# Designing a Minibinder for an Acidic Strand and Helix Surface

The target was a protein from Desulfovibrionaceae with no assigned name (listed only as NA); the sequence may be one domain of something larger. The binder was a minibinder of 85 residues.

Target sequence: MGYRSDVGLALTQAAVQTLNEKMNALDKTSEAFAVITDFFAYADKHFEDTDSGSEVYLWEHLKWYEEFPDVGFIEHLLAELDWDDFLFIRIGEELEDIDTRGSFWDNPFDLGISRSIVISDPND

Starting binder sequence: SMLVALDMKPTPDGIRLTVEIIDPNGEVIVSFTADVSSEEELEAAERELEELLERARAAGLISEKVQRVAEGAMARLKEIFRPHN

Here is the predicted structure of the unmutated complex.
Amino acid sequence: MGYRSDVGLALTQAAVQTLNEKMNALDKTSEAFAVITDFFAYADKHFEDTDSGSEVYLWEHLKWYEEFPDVGFIEHLLAELDWDDFLFIRIGEELEDIDTRGSFWDNPFDLGISRSIVISDPND
Amino acid sequence: SMLVALDMKPTPDGIRLTVEIIDPNGEVIVSFTADVSSEEELEAAERELEELLERARAAGLISEKVQRVAEGAMARLKEIFRPHN
């Protein structure tokens, strides 16, 4: 029973290039490389915008713990990127648990946060 | 601009690969799905996708640039997926 999050990551073309360079720098025989590559390959959504070269990833309902190799890789990547080359959003299970980093809000995927008030008719 | 959407989901015997090309209106204009459980099936899926993309390019539905992005995405998935469990 672990705490779950939804995570979105939008990257400019420059940030995608940095991501690829960091992936290339990994020891390809290591377990960490396998875990990291699987993480990106099994994203719930992955789009590439052909005009800009930007990419977006969405991971739904996952444990986001920094000691995990894939999470740690992303944390290190974000620390190296220019702030305007990415947008990272993590929404946890609790209402106030939102972690937003980066300033790539004008991304071509409209990655962002939407809020709504939901009601239903209890007699249905 | 066009989007290239990728999806890789587990199946009982392997994985399901999906590649879609989505036009600016949100319409899926190319759709490819394959269930693969071996390297041979992955190679066959790659060939089928390449043929589909070339037909789409020849028909004017996608550009050469979009074709290259989609083929590159498949190549990256192929490098990551090792059906060796």
């Amino acid at each position: 029973m672990g705490y779950r999050s939804d995570v979105g990551l939008a990257l400019t073309q420059a940030a995608v290039q940095t991501l690829n360079e960091k992936m290339n720098a990994l020891d390809k025989t290591s377990e960490a490389f396998a875990v990291i590559t699987d993480f990106f390959a099994y994203a719930d959504k992955h789009f590439e915008d052909t005009d800009s070269g930007s990419e977006v990833y969405l991971w739904e309902h996952l444990k986001w713990y920094e000691e995990f190799p894939d999470v740690g890789f992303i944390e290190h990547l974000l620390a190296e990127l220019d702030w305007d080359d990415f947008l990272f959003i993590r929404i946890g299970e609790e209402l106030e648990d939102i972690d937003t980093r980066g300033s790539f809000w004008d991304n071509p995927f409209d990655l962002g946060i939407s809020r709504s008030i939901v009601i239903s008719d209890p007699n249905d | 601009s066009m989007l290239v959407a990728l999806d890789m989901k587990p199946t009982p015997d392997g994985i399901r690969l999906t590649v879609e090309i989505i036009d600016p209106n949100g319409e899926v204009i190319v759709s490819f799905t394959a269930d693969v459980s071996s390297e041979e099936e992955l190679e066959a899926a790659e060939r089928e996708l390449e043929e589909l993309l070339e037909r789409a390019r020849a028909a004017g539905l996608i550009s050469e640039k979009v074709q290259r992005v989609a083929e590159g995405a498949m190549a990256r998935l192929k490098e990551i997926f090792r059906p060796h469990n």

## The site

The target surface considered here combined three kinds of structure. Its helices offered Asn20, Phe33, Thr37, Asp38, Ala41 and Tyr42. Its strands offered Asp44, His46, Phe47, Glu48, Asp49, Glu55 and Tyr57, and its loops added Thr50, Asp51, Pro108 and Phe109. Two features stand out: many acidic side chains, and aromatic rings scattered among them. Such a surface could plausibly suit a binder that brings positive charge, hydrogen-bonding groups and some well-placed apolar bulk.

Two parts of the binder matter most in what follows: strand 1, near the start of the chain, and helix 2, near its end. Every structure and every verdict on binding described here came from computation, and nothing was tested in the laboratory. For the starting binder, the model could not settle on a placement against the target, so its contacts could not be described. It served as the first template, the design to which each new variant was compared.

## 1. Methionine 8 to leucine, with proline 10 to methionine

Both swaps fell in strand 1 of the binder. Methionine 8 and proline 10 had no dependable contacts to list, because the template itself had no reliable placement. One swap exchanged a flexible apolar side chain for a branched one; the other replaced a rigid proline with a flexible methionine.

The pair was less likely to bind, by the model, and the template stayed as it was. The variant had no reliable placement either, so the contacts could not explain the loss or divide it between the two positions.

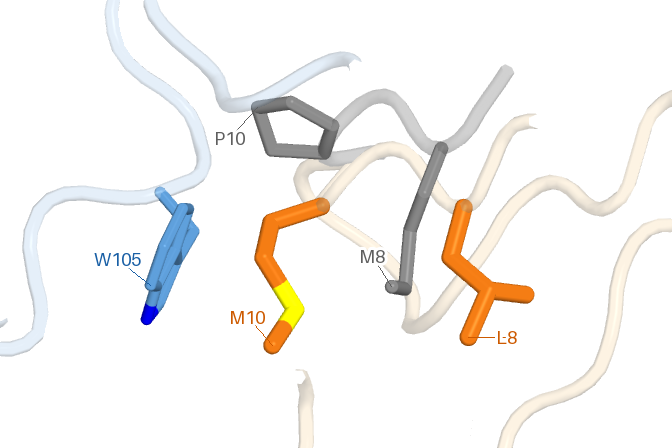
Methionine 8 to leucine and proline 10 to methionine on the binder, with the old side chains in gray, the new ones in orange and the target's Trp105 in blue. These views use one predicted model apiece and draw its polar contacts as dashes; the text follows the consensus of the predictions, so the two can differ.

## 2. Lysine 9 to glutamine, with valine 69 to isoleucine

Lysine 9 sat in strand 1 and valine 69 in helix 2. Again, neither had a contact that could be trusted. The first swap removed a positive charge while keeping a polar side chain; the second made an apolar side chain slightly larger.

This was a predicted loss, and the starting binder remained the template. Losing a positive charge would be a plausible handicap against so acidic a target, but without a settled placement, and with two swaps made together, that remains a guess.

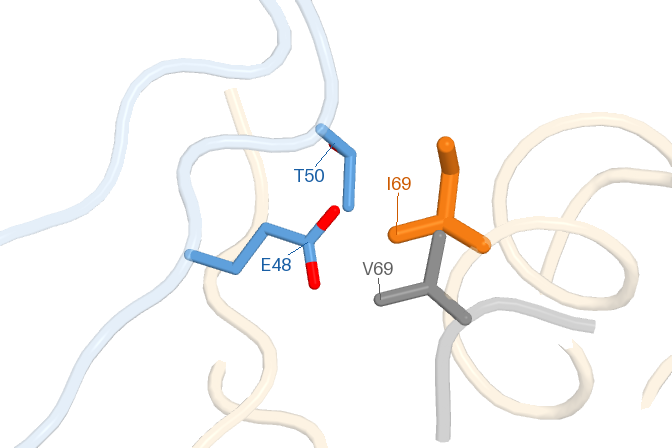
Valine 69 to isoleucine on the binder, beside the target's Glu48 and Thr50.

## 3. Proline 83 to arginine

Proline 83 lay near the end of helix 2, with no reliable contact in the template. The swap put a long, positively charged side chain where there had been a compact, uncharged ring.

The model predicted a large gain, and the arginine variant became the new template. It now had a usable placement, in which arginine 83 lay against the target's Phe33 and Thr37. Greater reach is the likely advantage, perhaps helped by positive charge near an acidic surface, although no salt bridge was seen at this position.

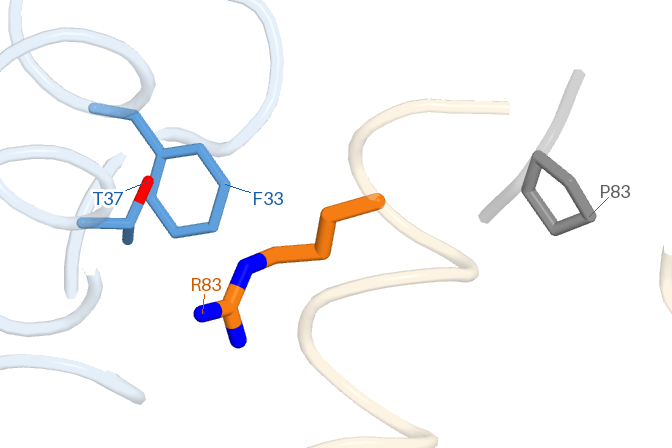
Proline 83 to arginine on the binder, beside the target's Phe33 and Thr37.

## 4. Leucine 3 to phenylalanine, with aspartate 7 to glutamine

In the new template, leucine 3 of strand 1 packed against the target's Asp49 and Phe109. Aspartate 7, further along the strand, made only slight contact with Ala43. One swap introduced an aromatic ring; the other removed a negative charge but kept the side chain polar.

Together they were more likely to bind, by the model, and both were carried into the template. Phenylalanine 3 kept the earlier contacts and added Pro108, while the side chain of glutamine 7 hydrogen-bonded to the backbone of Asp44. Elsewhere, lysine 65 gained a hydrogen bond to the backbone of Thr50. A larger apolar surface and one less negative charge both suit this region, but the step cannot say which swap mattered more.

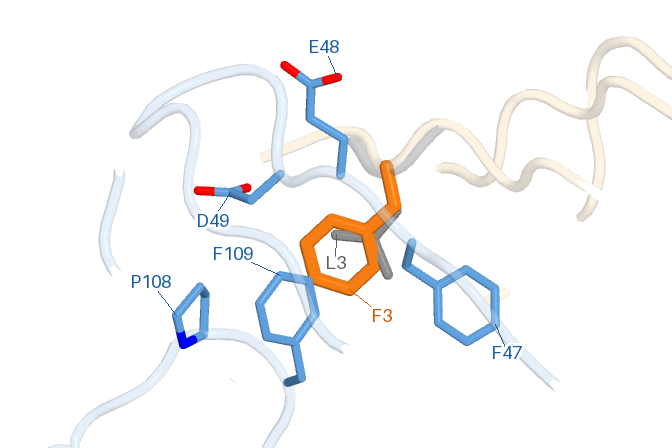
Leucine 3 to phenylalanine on the binder, beside the target's Phe47, Glu48, Asp49, Pro108 and Phe109.

## 5. Serine 1 to threonine, with lysine 9 to isoleucine

Serine 1, in the loop before strand 1, hydrogen-bonded to the target's Asp49 and Asp51, including the backbone of Asp51, and packed against Asp51. Lysine 9 had only a light touch on Tyr42. Threonine would keep the hydroxyl and add a methyl group; isoleucine would replace a charged side chain with an apolar one.

The model judged this variant far less likely to bind, and the template was kept. Threonine 1 still hydrogen-bonded to Asp49 and Asp51, but the bond to the backbone of Asp51 was gone. Isoleucine 9 touched Tyr42 as lightly as lysine had. Glutamine 7 lost its bond to Asp44, while histidine 84 gained packing on Asp38. The lost positive charge may have counted, but these modest changes do not fully account for so large a drop.

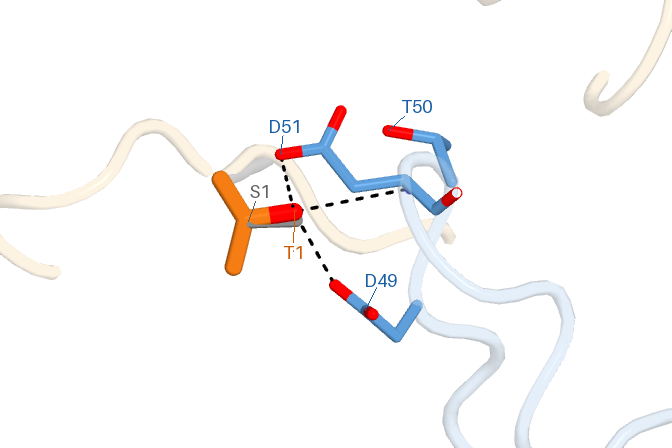
Serine 1 to threonine on the binder, beside the target's Asp49, Thr50 and Asp51.

## 6. Leucine 6 to tyrosine

Leucine 6 sat in the middle of strand 1. Its backbone paired with the backbone of His46 on the target, and its side chain packed against the same residue. The swap kept a large side chain but made it aromatic and gave it a hydroxyl.

It was predicted to be harmless, with no clear change in either direction, and leucine stayed in the template. Tyrosine 6 kept the backbone pairing and the packing on His46, and also reached Glu48. The added contact seems to have brought little by itself.

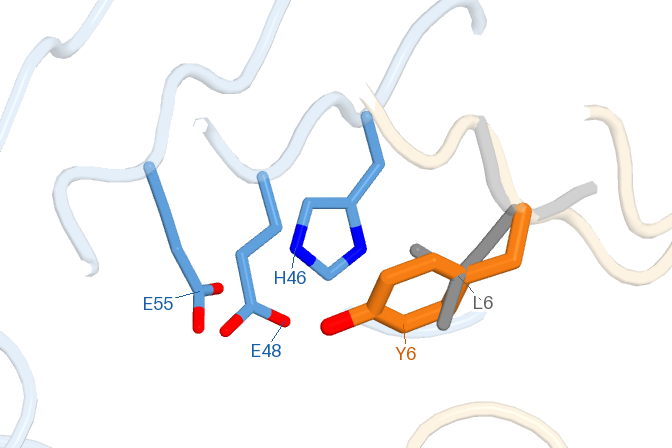
Leucine 6 to tyrosine as a lone swap on the binder, beside the target's His46, Glu48 and Glu55.

## 7. Leucine 6 to tyrosine, with proline 24 to serine

The same tyrosine swap was now joined by a second one. Leucine 6 still paired with and packed on His46. Proline 24, in a binder loop, had no steady contact with the target, and serine would make that position smaller, more polar and less rigid.

The pair brought a predicted gain, and both swaps entered the template. Tyrosine 6 kept its contacts with His46 and Glu48 and now also hydrogen-bonded to Glu48. Serine 24 touched nothing steadily. Since tyrosine alone had made no clear difference, the gain belongs to the combination; the contacts do not show what serine contributed, and it was not tried alone.

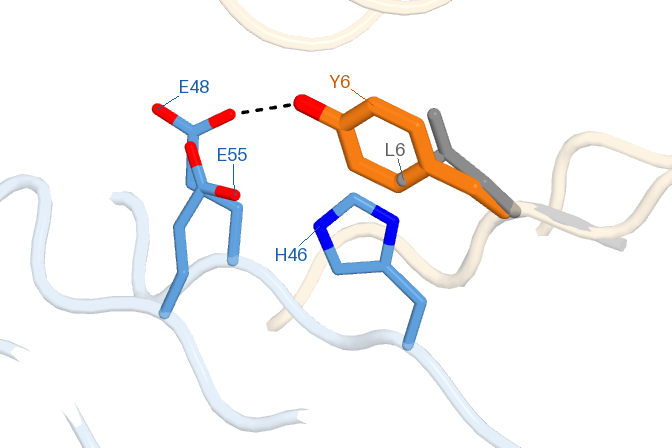
Leucine 6 to tyrosine, made alongside proline 24 to serine, on the binder beside the target's His46, Glu48 and Glu55.

## 8. Arginine 76 to histidine

Arginine 76, in helix 2, formed salt bridges with two acidic target residues, Glu48 and Glu55. Histidine is shorter and carries a full positive charge much less often near neutral pH.

The swap was predicted to be very harmful, so arginine stayed. Histidine 76 had no steady contact with the target. The likely reason is the loss of a long, dependable positive charge facing two glutamates.

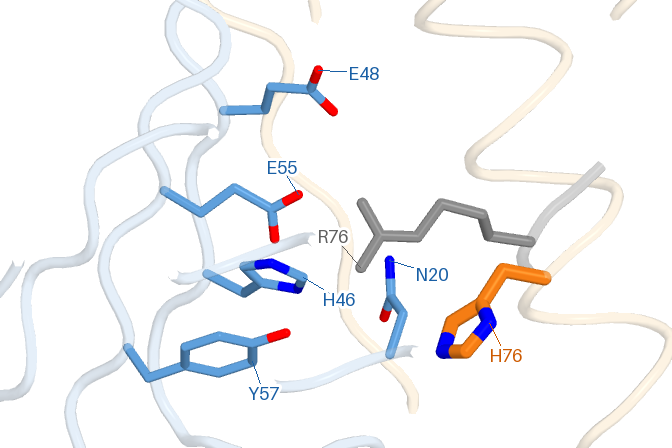
Arginine 76 to histidine on the binder, beside the target's Asn20, His46, Glu48, Glu55 and Tyr57.

## 9. Alanine 5 to glycine, with histidine 84 to proline

Alanine 5, in strand 1, packed on the target's Phe47. Histidine 84, near the end of helix 2, hydrogen-bonded to Asp38 and packed against it. The swaps removed a methyl group from one position and a polar aromatic ring from the other.

By the model, the variant stood about level with the template, which was left unchanged. Glycine 5 made slight contact with His46 and Phe47, proline 84 had no steady contact, and tyrosine 6 lost its hydrogen bond to Glu48. Contacts were lost without a clear predicted penalty, which suggests that these ones carried little weight.

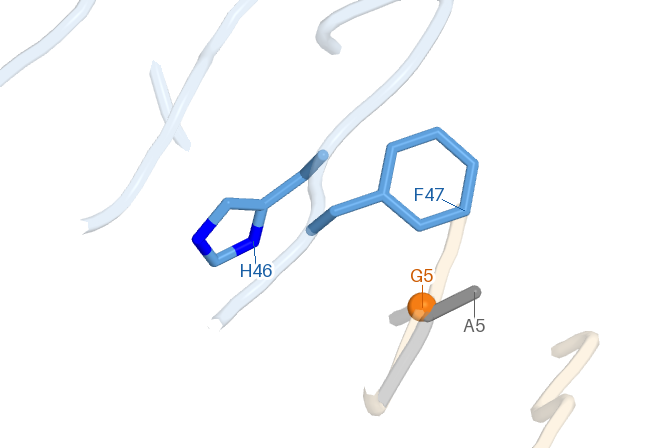
Alanine 5 to glycine on the binder, beside the target's His46 and Phe47.

## 10. Valine 69 to alanine, with arginine 76 to lysine

Valine 69, in helix 2, packed on the target's Glu48 and Thr50. Arginine 76 held its salt bridges with Glu48 and Glu55. Alanine would shrink the apolar side chain, while lysine would preserve the positive charge in a different shape.

The result was a predicted loss, and the template did not change. Alanine 69 only grazed Glu48 and Thr50. Lysine 76 kept the salt bridge with Glu55 but not the one with Glu48, and tyrosine 6 also lost its bond to Glu48. Less apolar contact and one fewer salt bridge both fit the result, but their shares cannot be separated.

## 11. Phenylalanine 3 to isoleucine, with arginine 76 to glutamine

Phenylalanine 3 packed on the target's Phe47, Asp49, Pro108 and Phe109, and arginine 76 bridged Glu48 and Glu55. Isoleucine would remain apolar but lose the ring. Glutamine would remain polar but lose the charge.

The model put this variant far below the template, which was retained. It could no longer place the binder reliably, so there were no new contacts to compare. Losing the charge at position 76 is a likely contributor, given the drop seen with histidine there; the part played by isoleucine 3 is unresolved.

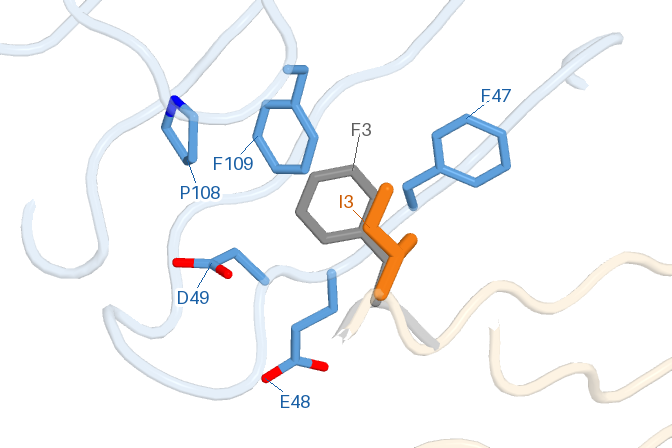
Phenylalanine 3 to isoleucine on the binder, beside the target's Phe47, Glu48, Asp49, Pro108 and Phe109.

## 12. Phenylalanine 3 to histidine, with valine 4 to isoleucine

Phenylalanine 3 again gave up its packing on Phe47, Asp49, Pro108 and Phe109, this time to a smaller, more polar ring. Its neighbor, valine 4, paired through its backbone with the backbone of Glu48; isoleucine would enlarge the side chain slightly.

A large predicted loss followed, and neither swap was kept. Once more the model found no reliable placement. Histidine's greater polarity may suit this partly apolar patch poorly, but the paired swap at position 4 prevents a firm assignment.

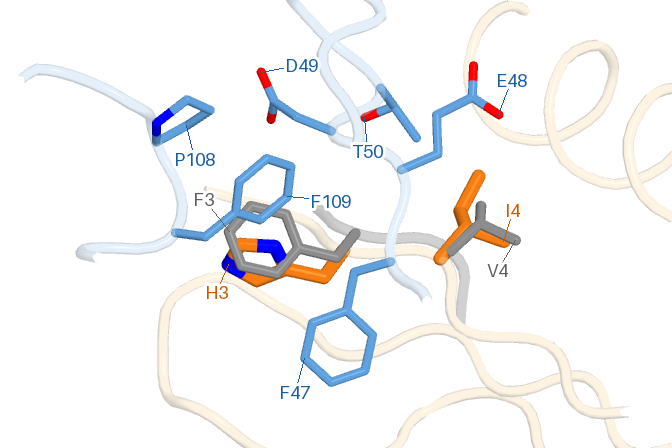
Phenylalanine 3 to histidine and valine 4 to isoleucine on the binder, beside the target's Phe47, Glu48, Asp49, Thr50, Pro108 and Phe109.

## 13. Valine 69 to arginine

Valine 69 packed on Glu48 and Thr50 of the target. The swap put a long, positively charged side chain next to an acidic residue, an arrangement that looks favorable on charge alone.

The variant was less likely to bind, by the model, and valine stayed. Yet arginine 69 did form a salt bridge with Glu48, hydrogen-bonded to the backbone of Thr50 and packed on Thr50. A possible reason is that Glu48 was already engaged by arginine 76 and tyrosine 6, so the new charge added little to offset the loss of a compact apolar side chain.

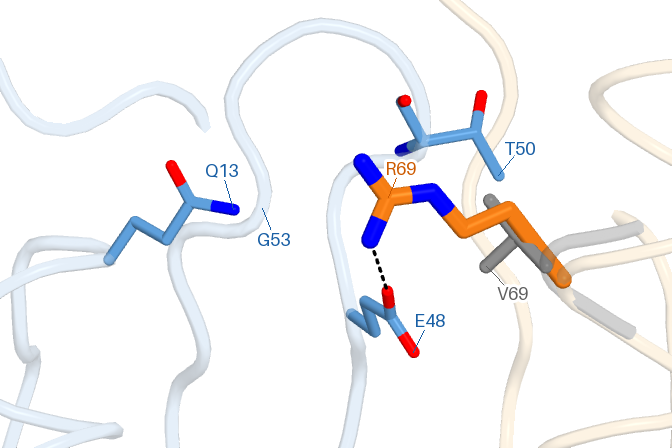
Valine 69 to arginine on the binder, beside the target's Gln13, Glu48, Thr50 and Gly53.

## 14. Methionine 8 to glycine, with lysine 65 to leucine

Methionine 8, in strand 1, packed on the target's Tyr42. Lysine 65, in helix 2, used its side chain to hydrogen-bond to the backbone of Thr50 and Asp51. Glycine would remove one side chain altogether, and leucine would replace a charged, hydrogen-bonding group with an apolar one.

This pair was predicted to be severely harmful, and the template stood. Glycine 8 had only slight contact with Ala41 and Tyr42, leucine 65 had little with Thr50, and tyrosine 6 lost its bond to Glu48. Leucine cannot replace lysine's side-chain hydrogen bonds, a likely part of the loss, but the step does not separate the two swaps.

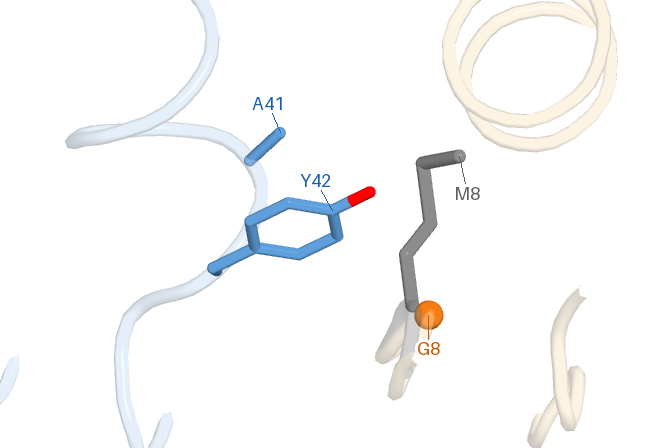
Methionine 8 to glycine on the binder, beside the target's Ala41 and Tyr42.

## 15. Serine 1 to leucine, with arginine 83 to glutamate

Serine 1 hydrogen-bonded to the target's Asp49 and Asp51 and packed on Asp51. Arginine 83 packed on Phe33. One swap removed a hydroxyl; the other reversed a charge.

The model predicted a large loss, leaving the template in place. Leucine 1 still packed on Asp51 but made no hydrogen bonds, while glutamate 83 still packed on Phe33. An apolar side chain among aspartates and a negative charge near an acidic surface are both plausible faults, and either or both could have contributed.

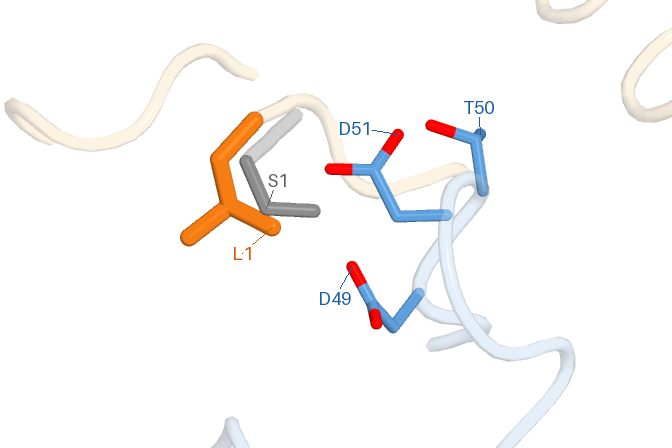
Serine 1 to leucine on the binder, beside the target's Asp49, Thr50 and Asp51.

## 16. Proline 10 to arginine

Proline 10, in strand 1, packed on the target's Tyr42. The swap offered a long, positively charged side chain in a neighborhood that also contained Asp38.

It was predicted to be neutral overall, and proline remained. Arginine 10 formed a salt bridge with Asp38 and still packed on Tyr42, where isoleucine 80 joined it. Meanwhile, arginine 83 lost its packing on Phe33, and histidine 84 lost its hydrogen bond to Asp38. The gains and losses may roughly have cancelled, with one partner for Asp38 replacing another.

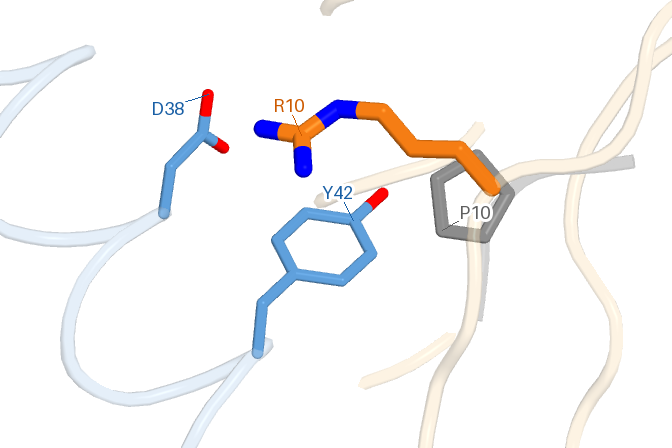
Proline 10 to arginine on the binder, beside the target's Asp38 and Tyr42.

## 17. Methionine 8 to valine

Methionine 8 packed on Tyr42 of the target. Valine is shorter and branched but equally apolar in character.

The swap made no clear difference by the model, and methionine stayed in the template. Valine 8 packed on Tyr42 as well, so a modest apolar side chain appears to be enough here.

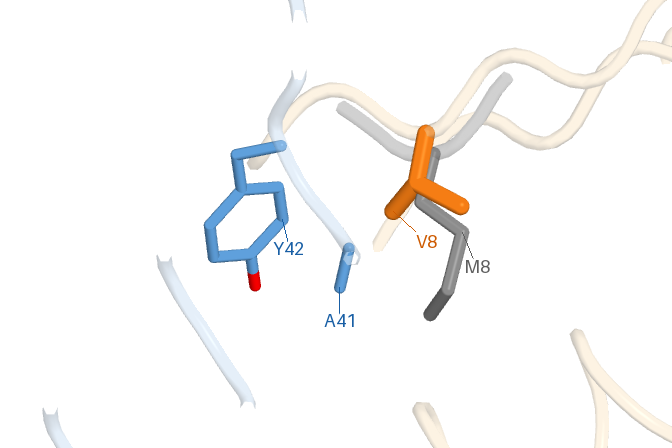
Methionine 8 to valine on the binder, beside the target's Ala41 and Tyr42.

## 18. Methionine 2 to tyrosine, with valine 66 to isoleucine

Methionine 2, in the loop before strand 1, used its backbone to hydrogen-bond with Thr50 of the target, both with its backbone and with the residue's side chain. Valine 66, in helix 2, packed on the same threonine. Both swaps enlarged the side chain.

Together they were predicted to be harmful, and the template was not altered. Tyrosine 2 kept the backbone bonds, and isoleucine 66 still packed on Thr50. The listed contacts therefore do not explain the loss.

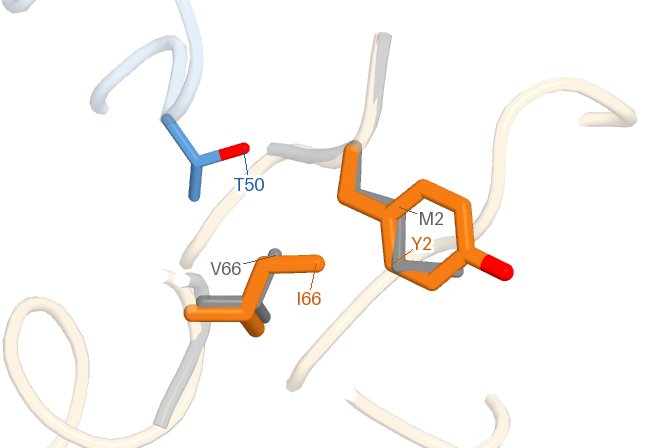
Methionine 2 to tyrosine and valine 66 to isoleucine on the binder, beside the target's Thr50.

## 19. Lysine 65 to methionine

Lysine 65 hydrogen-bonded through its side chain to the backbone of the target's Thr50 and Asp51. Methionine is also long and flexible, but it has no charge and cannot supply lysine's hydrogen bonds.

The model predicted a large loss from this swap alone, and lysine was kept. Methionine 65 made only faint contact with Thr50 and Asp51. Length without the charged, hydrogen-bonding end was apparently not enough.

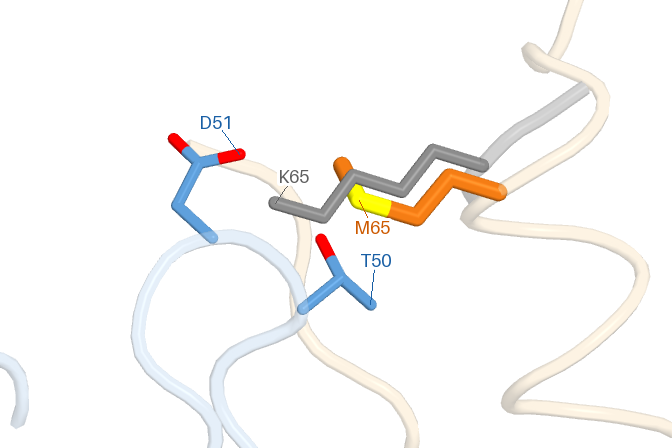
Lysine 65 to methionine on the binder, beside the target's Thr50 and Asp51.

## The best design

The overall best was the template left standing after the last step. It differed from the starting binder by phenylalanine 3, tyrosine 6, glutamine 7, serine 24 and arginine 83, and the model ranked it far more likely to bind than the start.

Final binder sequence: SMFVAYQMKPTPDGIRLTVEIIDSNGEVIVSFTADVSSEEELEAAERELEELLERARAAGLISEKVQRVAEGAMARLKEIFRRHN

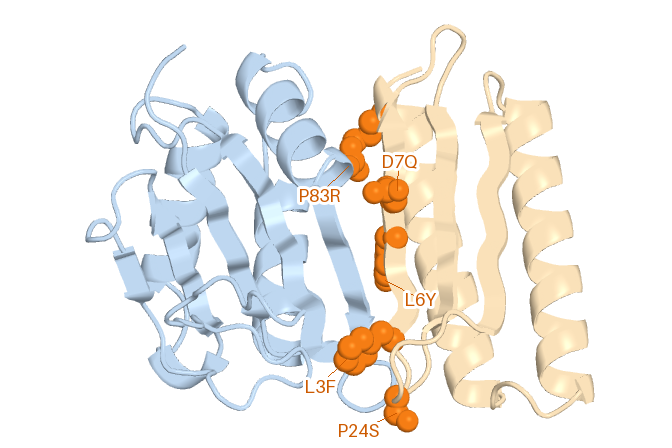
The whole final complex, with the target in pale blue, the binder in pale orange and the side chains that differ from the start shown as orange spheres.

## What this target wants from a binder

The predictions favor a binder that lays strand 1 along the target's strand from His46 to Thr50 and brings helix 2 in beside it. The backbones of binder residues 2, 4 and 6 bond with Thr50, Glu48 and His46, a framework on which the side chains can work.

The clearest needs are for positive charge in helix 2. Position 65 favors lysine, which reaches the backbone of Thr50 and Asp51; methionine alone was predicted to be much worse, and leucine fared badly alongside another swap. Position 76 favors arginine, which can engage both Glu48 and Glu55. Histidine alone brought a large predicted loss, while lysine and glutamine were tried only in losing pairs. Position 83 also favors arginine over proline; glutamate appeared there only in a poor pair.

Positive charge is not welcome everywhere. Position 69 favors valine, and arginine was predicted to be worse there despite its new salt bridge. Alanine and isoleucine also fell behind, though each was paired with another swap. At position 10, arginine was harmless but brought no clear gain.

In strand 1, position 3 seems to want phenylalanine against Phe47, Pro108 and Phe109, although every test there came with a second swap. Position 8 accepts methionine or valine against Tyr42. Position 6 tolerates leucine or tyrosine, with tyrosine part of a favorable pair. Serine at position 1 suits Asp49 and Asp51, but threonine and leucine were both tested in company, so that preference is less certain.

The main things to avoid are losing the charged ends of lysine 65 and arginine 76, and assuming that any added contact must help. Adding negative charge near this acidic surface also looks unwise, though that rests on paired swaps and general chemistry. Some contacts, such as those of alanine 5 and histidine 84, could be weakened or lost with little predicted cost; what matters most is which contacts are kept.